# Side-chain replacements in a nanobody against an HD domain protein

The starting design was a 124-residue nanobody (VHH), modelled with all three of its binding loops, CDR1 to CDR3, against a largely helical surface of an HD domain-containing protein from Candidatus Magasanikbacteria.

Target sequence: MFPKEEKRTMLRKKAQCLIRMKNKVIALFAENSPAAHDIGHISRVVKWTRIIARSEYPQDEEIRFLSRMAGWPHDTGRTVSDENHWDYSGDILLDWFKEDSFLSSLSVQHKERILYAVVNHWNDEANDFPEAIILRDADKLDSFGEIGVKRLVEYHHGNEEKIMRGLRLHYQMKADLKTKTARSIMEQGNLFGPIKELQRNLLSSRIKKLKLT

Starting nanobody: QVQLVESGGGLVQPGGSLRLSCAASGFTLRYYNMGWFRQDPGKEREFVAALTIFEDSPAYADSVKGRFTISRDNAKNTLYLQMNNPKPEDTAVYYCARFFPFGNTISASDVNYWGQGTQVTVSS

This is the structural model for those sequences.
């Protein structure tokens, strides 16, 4: 059992690591901010990871810490390439764990769990740790609601055919939510409603175009 | 799906050399702790070598230290075991292994995924 002073020192170290991770991501995105996957998206995902982790594991602050630590860097690879961005995010994270004095001081267990969640944030079969599931649910939630609609339209530069094809993924993402908390957020917030509205508007627009031709 | 496929096994003479390969698919090898184990019929799998994400130096069983070298090629997503100066007691089926994160890299019980194995036979 840790002495009271050692526990407070570890909590301060974790807070410093969170601040350091956040600041490195902000600095990286200040130089190159991908459309629809900007710092605003990342910040909202980190907030969702904390909410989901606290609700699903109320007595385990470790999972909340790891979820937030993985939330910040999960999309950094998009500054390099959209294709296989999870691997580029992993590479950036490995460099930071080696080069940064605060992040390098994390335990091997923490580094490996954070890395696992980041490099697998696309992979619904990678469920060895709660923070990996929490991060994927948090990331999916940001694809919904009014914000999700805005992001989808921006990602495709307003191209209605590409947006319509992209909507197929939203139905799958809703079905793939794993945690009770994420499913409750979706339902209580009516986060799928704006997605259905967008779909209806696009179908209406297509019918209108056919009538004019 | 995670898959590990070993190759390069076969017959080798004492004092010769052989290189085993393990092609990984379904995951990016450099983000995981990886290793080689070997097994004689009727025995448990025995640790040979491991390569970890964050440690600079590979780990080796005492029986192979100085003779075998574990390495990886990130571009090919492939793990290797270079077997120099093999001895008849190195005869076994060799398995590529991916460990659970933060697992004990000398323990077979902490292996998440195994390959199918490749036979190495060192002639007497």
């Amino acid at each position: 059992m840790f002495p009271k002073e050692e526990k407070r020192t570890m909590l301060r170290k974790k807070a410093q690591c969170l601040i350091r991770m956040k600041n490195k991501v902000i600095a990286l995105f200040a130089e190159n901010s991908p459309a629809a996957h900007d710092i605003g998206h990342i910040s909202r995902v980190v907030k969702w990871t904390r909410i989901i982790a606290r609700s699903e594991y109320p007595q385990d602050e470790e999972i909340r810490f790891l979820s937030r630590m993985a939330g910040w860097p999960h999309d950094t690879g998009r500054t390099v390439s959209d294709e296989n961005h999870w691997d580029y995010s992993g590479d950036i994270l490995l460099d930071w764990f080696k080069e940064d004095s605060f992040l390098s001081s994390l335990s091997v267990q923490h580094k490996e769990r954070i890395l696992y969640a980041v490099v697998n944030h696309w992979n619904d079969e990678a469920n060895d740790f709660p923070e990996a599931i929490i991060l994927r649910d948090a990331d999916k939630l940001d694809s919904f609601g009014e914000i999700g609609v805005k992001r989808l339209v921006e990602y495709h530069h307003g191209n209605e055919e590409k947006i319509m094809r992209g909507l197929r993924l939203h139905y799958q993402m809703k079905a793939d939510l794993k945690t009770k908390t994420a499913r409750s957020i979706m339902e209580q917030g009516n986060l799928f409603g704006p997605i259905k509205e967008l779909q209806r508007n696009l179908l209406s627009s297509r019918i209108k175009k056919l009538k004019l031709t | 799906q995670v898959q590990l496929v070993e190759s390069g096994g076969g017959l080798v003479q004492p004092g010769g050399s052989l290189r085993l390969s393990c092609a990984a698919s379904g995951f990016t090898l450099r983000y995981y702790n990886m290793g080689w184990f070997r097994q004689d019929p009727g025995k448990e799998r025995e640790f040979v070598a491991a390569l970890t994400i964050f440690e600079d130096s590979p780990a080796y069983a005492d029986s192979v230290k100085g003779r075998f070298t574990i390495s990886r090629d990130n571009a090919k997503n492939t793990l290797y075991l270079q077997m120099n100066n093999p001895k008849p007691e190195d005869t076994a089926v060799y398995y590529c292994a991916r460990f659970f994160p933060f697992g004990n890299t000398i323990s077979a019980s902490d292996v998440n995924y195994w390959g199918q194995g490749t036979q190495v036979t060192v002639s007497s």

All structures and binding effects described here were computed, and only experiments could confirm them. Residues are numbered sequentially along each chain, without an antibody numbering scheme.

In CDR1, binder Y31 lay across target D87, G90, L94, L115 and V119 and hydrogen-bonded to D87 and D91. Around it, binder T28, Y32 and N33 formed hydrogen bonds with target D87, N120 and E112, respectively, while binder R30 made a salt bridge with target D91. In CDR2, I53 and F54 covered a patch that included the target's hydrophobic L94, F97 and L115. In CDR3, P101 and F102 reached target F129.

## F54R/F102Q

With the starting design as the baseline, F54R/F102Q greatly lowered predicted affinity. Binder F54 had rested against target L94, F97, K111 and E112, whereas arginine reached only V108. Binder Q102 kept none of the phenylalanine's contacts with target Q109, E112, R113 and F129, and the nanobody shifted. Exchanging aromatic rings for polar groups probably cost hydrophobic packing, although the two effects could not be separated. Neither replacement was kept.

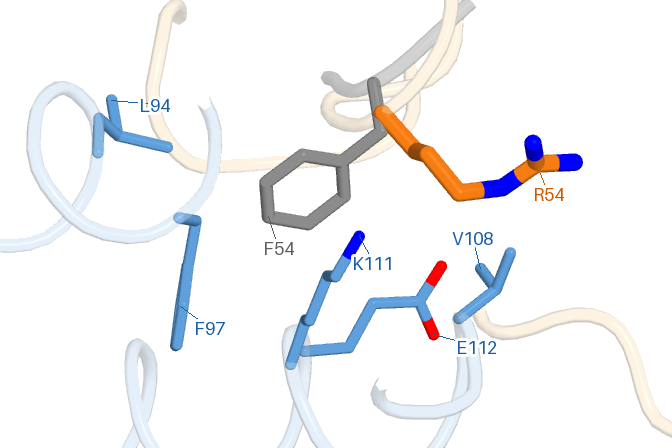
Binder F54R beside target L94, F97, V108, K111 and E112, with the old side chain in gray, the new one in orange and target residues in blue. Each close-up shows one of several predicted models, with close polar atoms joined by dashes; some don't hold up in repeat predictions, and the text doesn't count them.

## F54L/N112R

The F54L/N112R variant showed essentially unchanged binding in the model. Binder L54 met target V108, K111 and E112 but fell short of L94 and F97. Binder N112, which had only grazed target D128, became an arginine that formed a salt bridge with it. A gain there may have offset a loss in CDR2, or both changes may have mattered little. The starting design was retained.

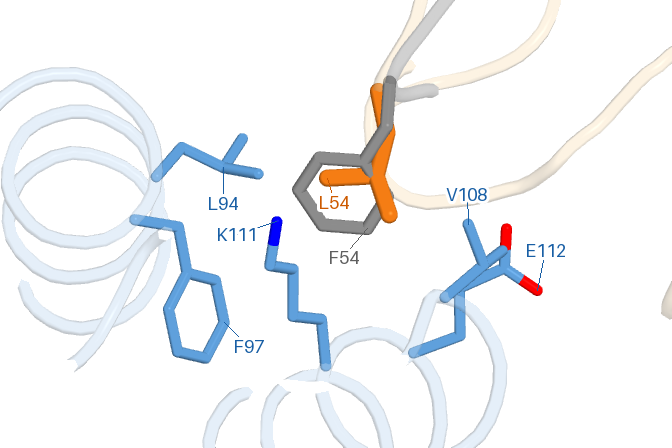
Binder F54L with target L94, F97, V108, K111 and E112.

## N33D

All told, the N33D variant was predicted to bind far more weakly. The amide of binder N33 had hydrogen-bonded to target E112. Aspartate, almost identical in shape, lost that bond and placed a negative charge beside the glutamate. Repulsion together with the missing hydrogen-bond donor was the likely cause, and asparagine stayed.

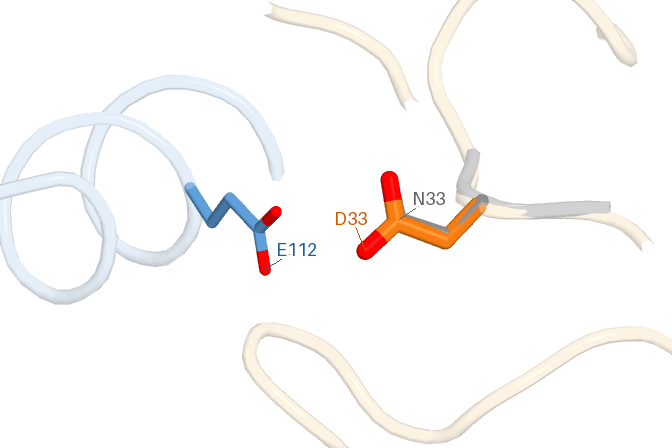
Binder N33D next to target E112.

## Y31W

Y31W weakened predicted binding. Tryptophan covered much the same target surface as tyrosine and still hydrogen-bonded to D87, though no longer to D91. Nearby, binder T28 lost contact with target D87, and binder I53 with target E112. The larger ring may have fitted less comfortably and disturbed its neighbours. It was not carried forward.

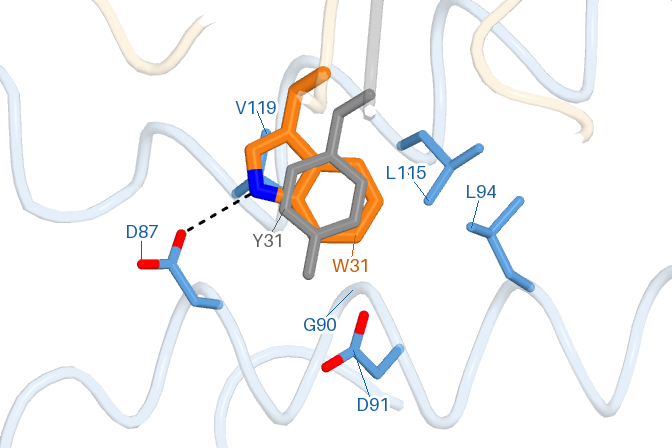
Binder Y31W against target D87, G90, D91, L94, L115 and V119.

## T28A/N112V

With T28A/N112V, computed binding improved. Alanine gave up the threonine's packing and hydrogen bond with target D87, while binder V112 only brushed target D128, as asparagine had. Elsewhere, binder Y31 traded a backbone hydrogen bond for packing at target D91, and binder F100 took over from P101 against target F129. These mixed changes did not clearly explain the gain. The pair was carried forward as the best design so far.

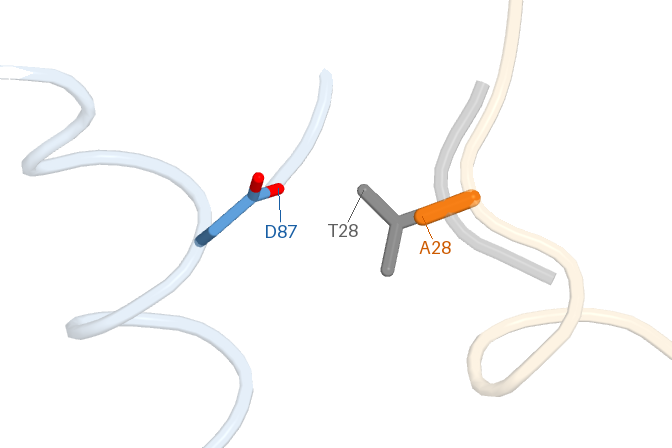
Binder T28A near target D87.

## Y32W/F54R

Relative to the best design so far, Y32W/F54R sharply lowered predicted affinity. Binder Y32 had leaned on target Y116 and hydrogen-bonded to N120, and binder F54 had occupied the patch around target L94 and F97. The variant could not be placed reliably, so its new contacts were unknown. Arginine at binder position 54 had now appeared in two poor variants, which cast suspicion on it without isolating it. Both replacements were dropped.

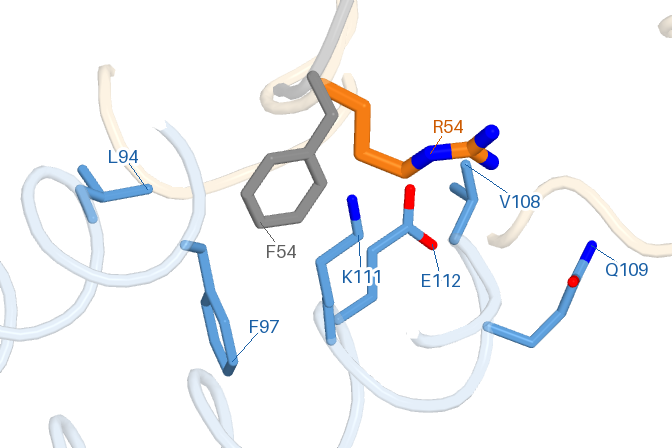
Binder F54R, with the variant laid onto the earlier design's pose, near target L94, F97, V108, Q109, K111 and E112.

## N33H

The N33H variant showed greatly reduced binding in the model. Histidine still hydrogen-bonded to target E112, while binder I53 lost target L115 and binder F54 gained target V108. These modest changes did not account for so large a loss. A bond to E112 was evidently not sufficient, perhaps because the site also favored the compact shape of asparagine, which was retained.

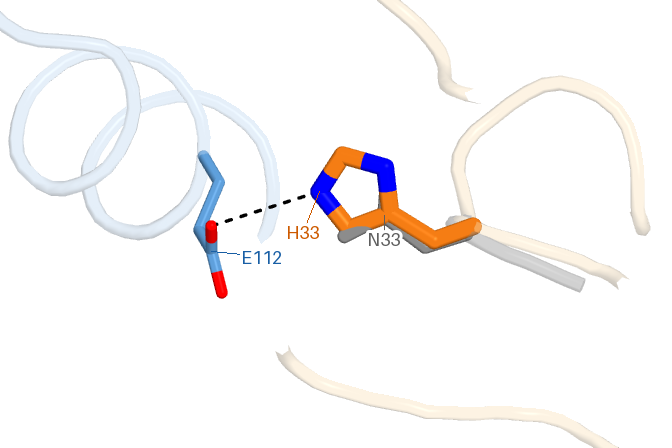
Binder N33H next to target E112.

## I53R

The I53R variant was expected to bind much more weakly. Isoleucine had sat against target E112 and L115. Arginine instead lay against L94 and L115, and binder Y31 lost its packing with target D91. A long, charged side chain beside two leucines probably paid a price for shedding water without finding a salt-bridge partner. Isoleucine stayed.

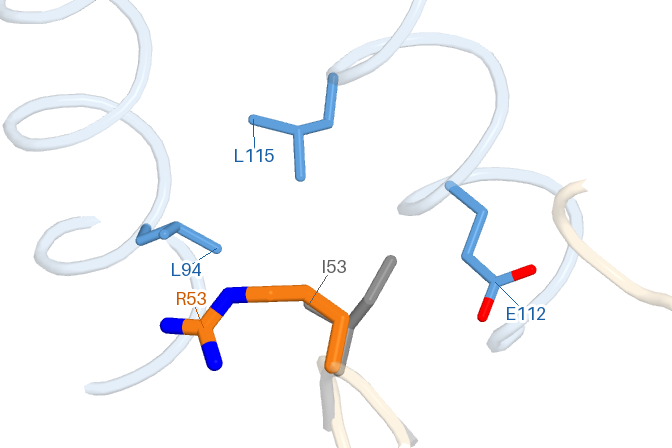
Binder I53R with target L94, E112 and L115.

## N33G

N33G severely weakened modelled binding. Removing the side chain removed the hydrogen bond to target E112, and new contacts from binder P101 and F102 to target E112 and Q109 apparently did not compensate. Glycine may also have loosened CDR1. With acidic, larger and smaller residues all faring poorly, the position seemed to need both the size and the chemistry of asparagine, which was kept.

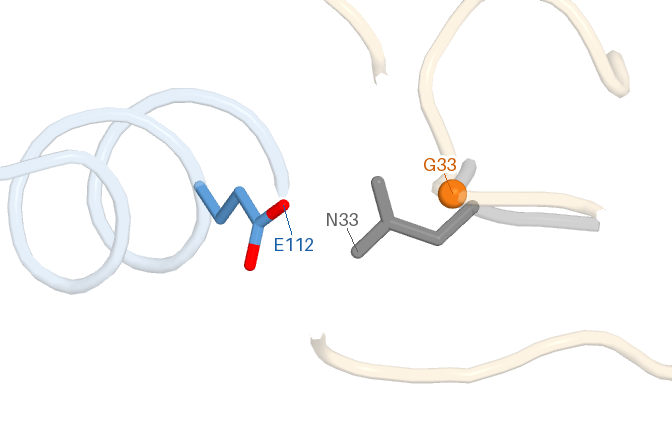
Binder N33G next to target E112.

## F54N

With F54N, predicted binding suffered badly. No dependable bound arrangement emerged once a small amide replaced the ring that had touched target L94, F97, K111 and E112. Because this replacement was made alone, it gave direct evidence that binder position 54 mattered, most plausibly as a hydrophobic anchor. Phenylalanine remained.

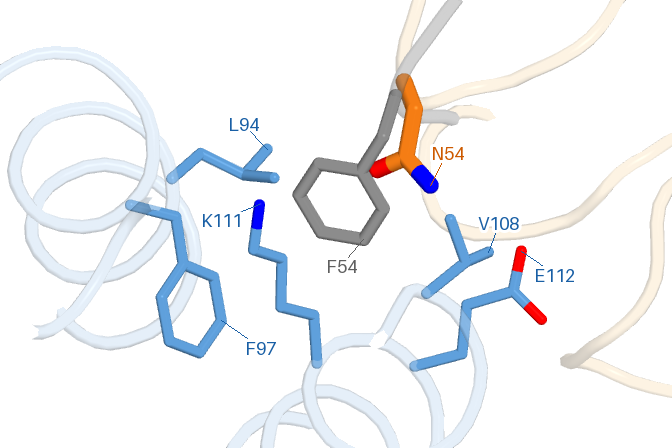
Binder F54N with target L94, F97, V108, K111 and E112.

## Y31F/I53G

Against the best design so far, Y31F/I53G greatly lowered computed affinity. Binder F31 preserved the tyrosine's packing but lacked its hydrogen bonds to target D87 and D91. Binder G53 gave up target E112 and L115 and merely skimmed L94, while its neighbour F54 exchanged target F97 for V108. Removing the isoleucine may have left a gap and unsettled CDR2, but this variant alone could not apportion the loss. It was set aside.

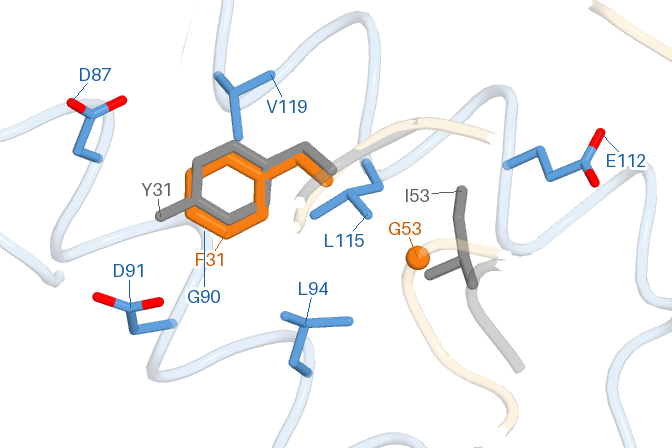
Binder Y31F/I53G with target D87, G90, D91, L94, E112, L115 and V119.

## P101V

The P101V variant showed improved predicted binding. Binder P101 had made only glancing contact with target Q109 and E112. Valine nestled against V108 and E112 and formed a backbone hydrogen bond to E112, and neighbouring binder F100 gained contact with target D128. Proline has no backbone NH to donate, so the gain plausibly came from supplying that donor along with better packing. This variant became the best design so far.

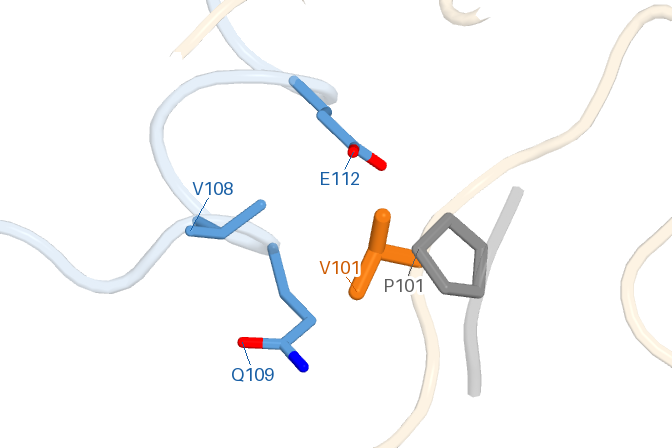
Binder P101V with target V108, Q109 and E112.

## N33Y/F100L

Overall, the N33Y/F100L variant was predicted to bind more weakly. Binder Y33 lost the hydrogen bond to target E112 and lay against V108 and E112, the very residues where binder V101 now lost its packing. Binder L100 kept target D128 and F129 but no longer reached Y116. Crowding by the tyrosine and the loss of an aromatic contact could each have contributed, and neither replacement was kept.

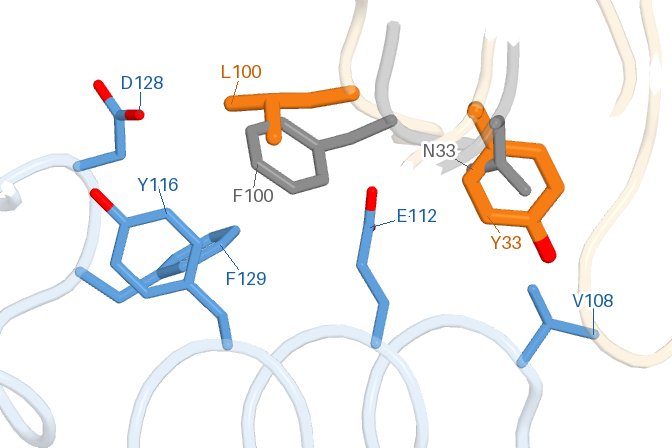
Binder N33Y/F100L with target V108, E112, Y116, D128 and F129.

## Y32F/V101I

Y32F/V101I weakened binding in the model. Binder F32 still touched target Y116 but had no hydroxyl to offer N120. Binder I101 kept target V108 and made backbone hydrogen bonds to Q109 and E112, while losing the valine's packing against E112. The missing bond to N120 was a reasonable explanation, although the isoleucine could have shared responsibility. The pair was discarded.

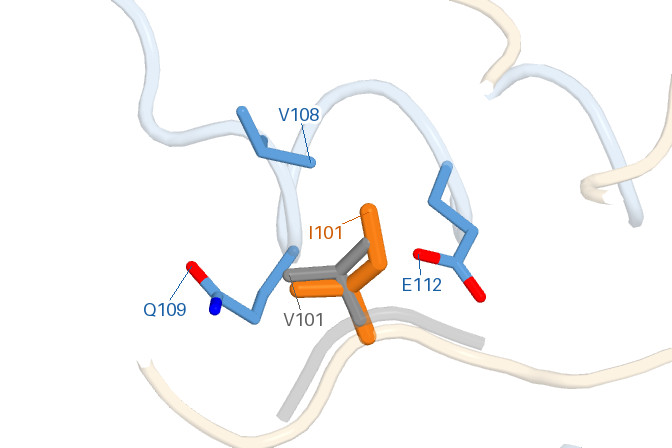
Binder V101I with target V108, Q109 and E112.

## Y31F/F102L

In the case of Y31F/F102L, predicted binding improved. Binder F31 again lost the hydrogen bonds while covering target D87, G90, D91, L94, L115 and V119. Binder L102, like the phenylalanine before it, scarcely reached target Q109. No new contact explained the gain, and neither replacement could be credited alone. The result did suggest that the hydroxyl of binder Y31 was dispensable, and that glycine had been the main liability in Y31F/I53G. Both replacements joined the best design so far.

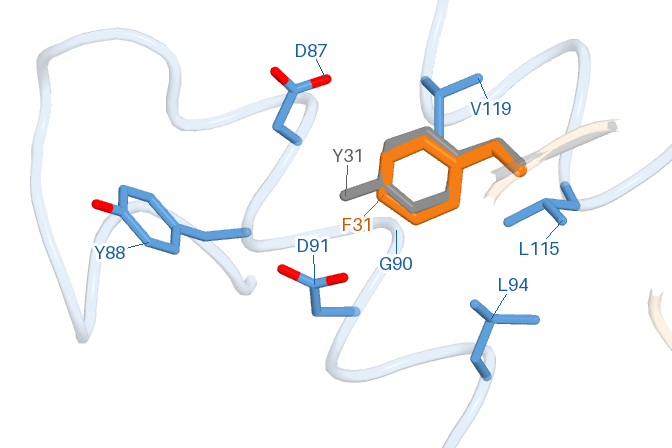
Binder Y31F against target D87, Y88, G90, D91, L94, L115 and V119.

## Y32W

Compared with the best design so far, Y32W lowered predicted affinity. Tryptophan maintained contact with target Y116 but lost the hydrogen bond to N120, and the salt bridge between binder R98 and target D128 disappeared. Taken with Y32F/V101I, this suggested that an aromatic ring alone was not enough here, and that the tyrosine hydroxyl was useful. Tyrosine stayed.

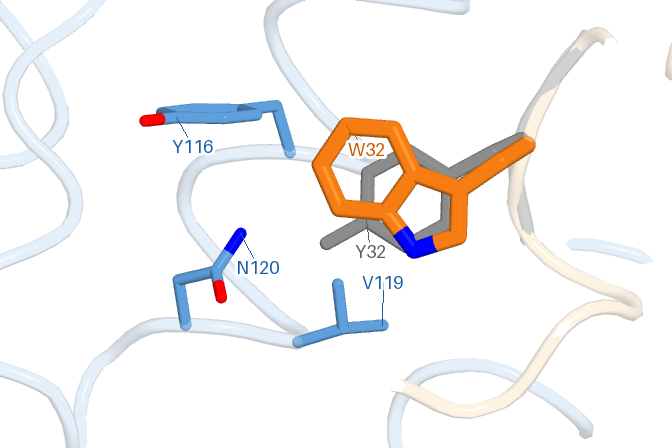
Binder Y32W with target Y116, V119 and N120.

## A108P

The A108P variant showed about the same computed binding. Neither alanine nor proline at binder position 108 made lasting contact with the target. This part of CDR3 apparently tolerated a more constrained backbone without benefiting from it, and the replacement was not adopted.

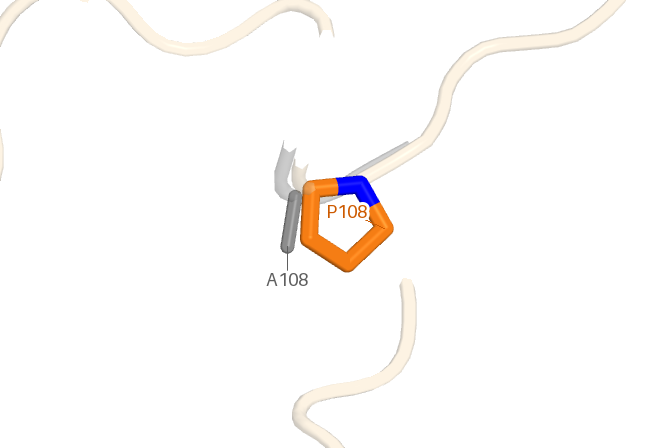
Binder A108P, with no target residue close enough to be drawn.

## V101L/L102Y

On balance, the V101L/L102Y variant was predicted to bind little differently. Binder L101 lost packing against target E112 but preserved contact with V108 and the backbone hydrogen bonds to Q109 and E112. Binder Y102 remained at the fringe of target Q109. This was consistent with the backbone at binder position 101 mattering more than the exact aliphatic side chain. The pair was not carried forward.

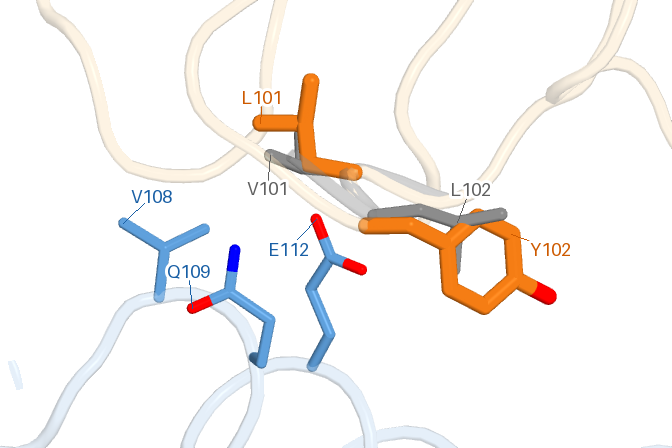
Binder V101L/L102Y with target V108, Q109 and E112.

## The resulting design

The best design overall carried T28A/Y31F/P101V/F102L/N112V. It was predicted to bind far better than the starting nanobody, and its interface was modelled with confidence.

Final sequence: QVQLVESGGGLVQPGGSLRLSCAASGFALRFYNMGWFRQDPGKEREFVAALTIFEDSPAYADSVKGRFTISRDNAKNTLYLQMNNPKPEDTAVYYCARFFVLGNTISASDVVYWGQGTQVTVSS

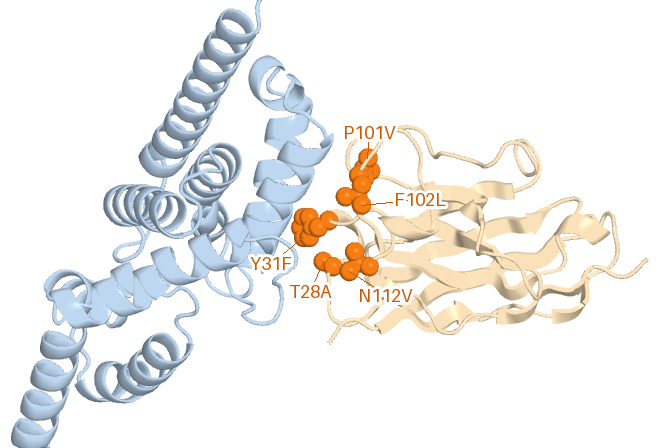
The whole final complex, with the target in pale blue, the binder in pale orange and the side chains that differ from the start as orange spheres.

## What this target wants from a binder

The predictions favored a hydrophobic centre built from binder positions 31, 53 and 54 over target L94, F97, L115 and V119. Phenylalanine suited position 31, where tryptophan did worse than tyrosine. Isoleucine suited 53, and phenylalanine suited 54, with leucine tolerated in one paired variant.

Around that centre, they favored specific polar partners: binder N33 for target E112, and binder Y32 for target N120 and Y116. Binder R30 and R98 formed salt bridges with target D91 and D128, although neither was tested by replacement. In CDR3, the preferred arrangement placed F100 against target Y116, D128 and F129, followed by an aliphatic residue such as valine at 101, its backbone free to bond with target Q109 and E112. Binder positions 28, 102, 108 and 112 ended up peripheral and appeared more permissive.

The predictions argued against arginine or glycine at binder position 53, polar or charged residues at 54, loss of the hydroxyl at 32, and proline at 101. At position 33 they favored leaving asparagine alone, since acidic, aromatic and glycine variants all had weaker predicted binding.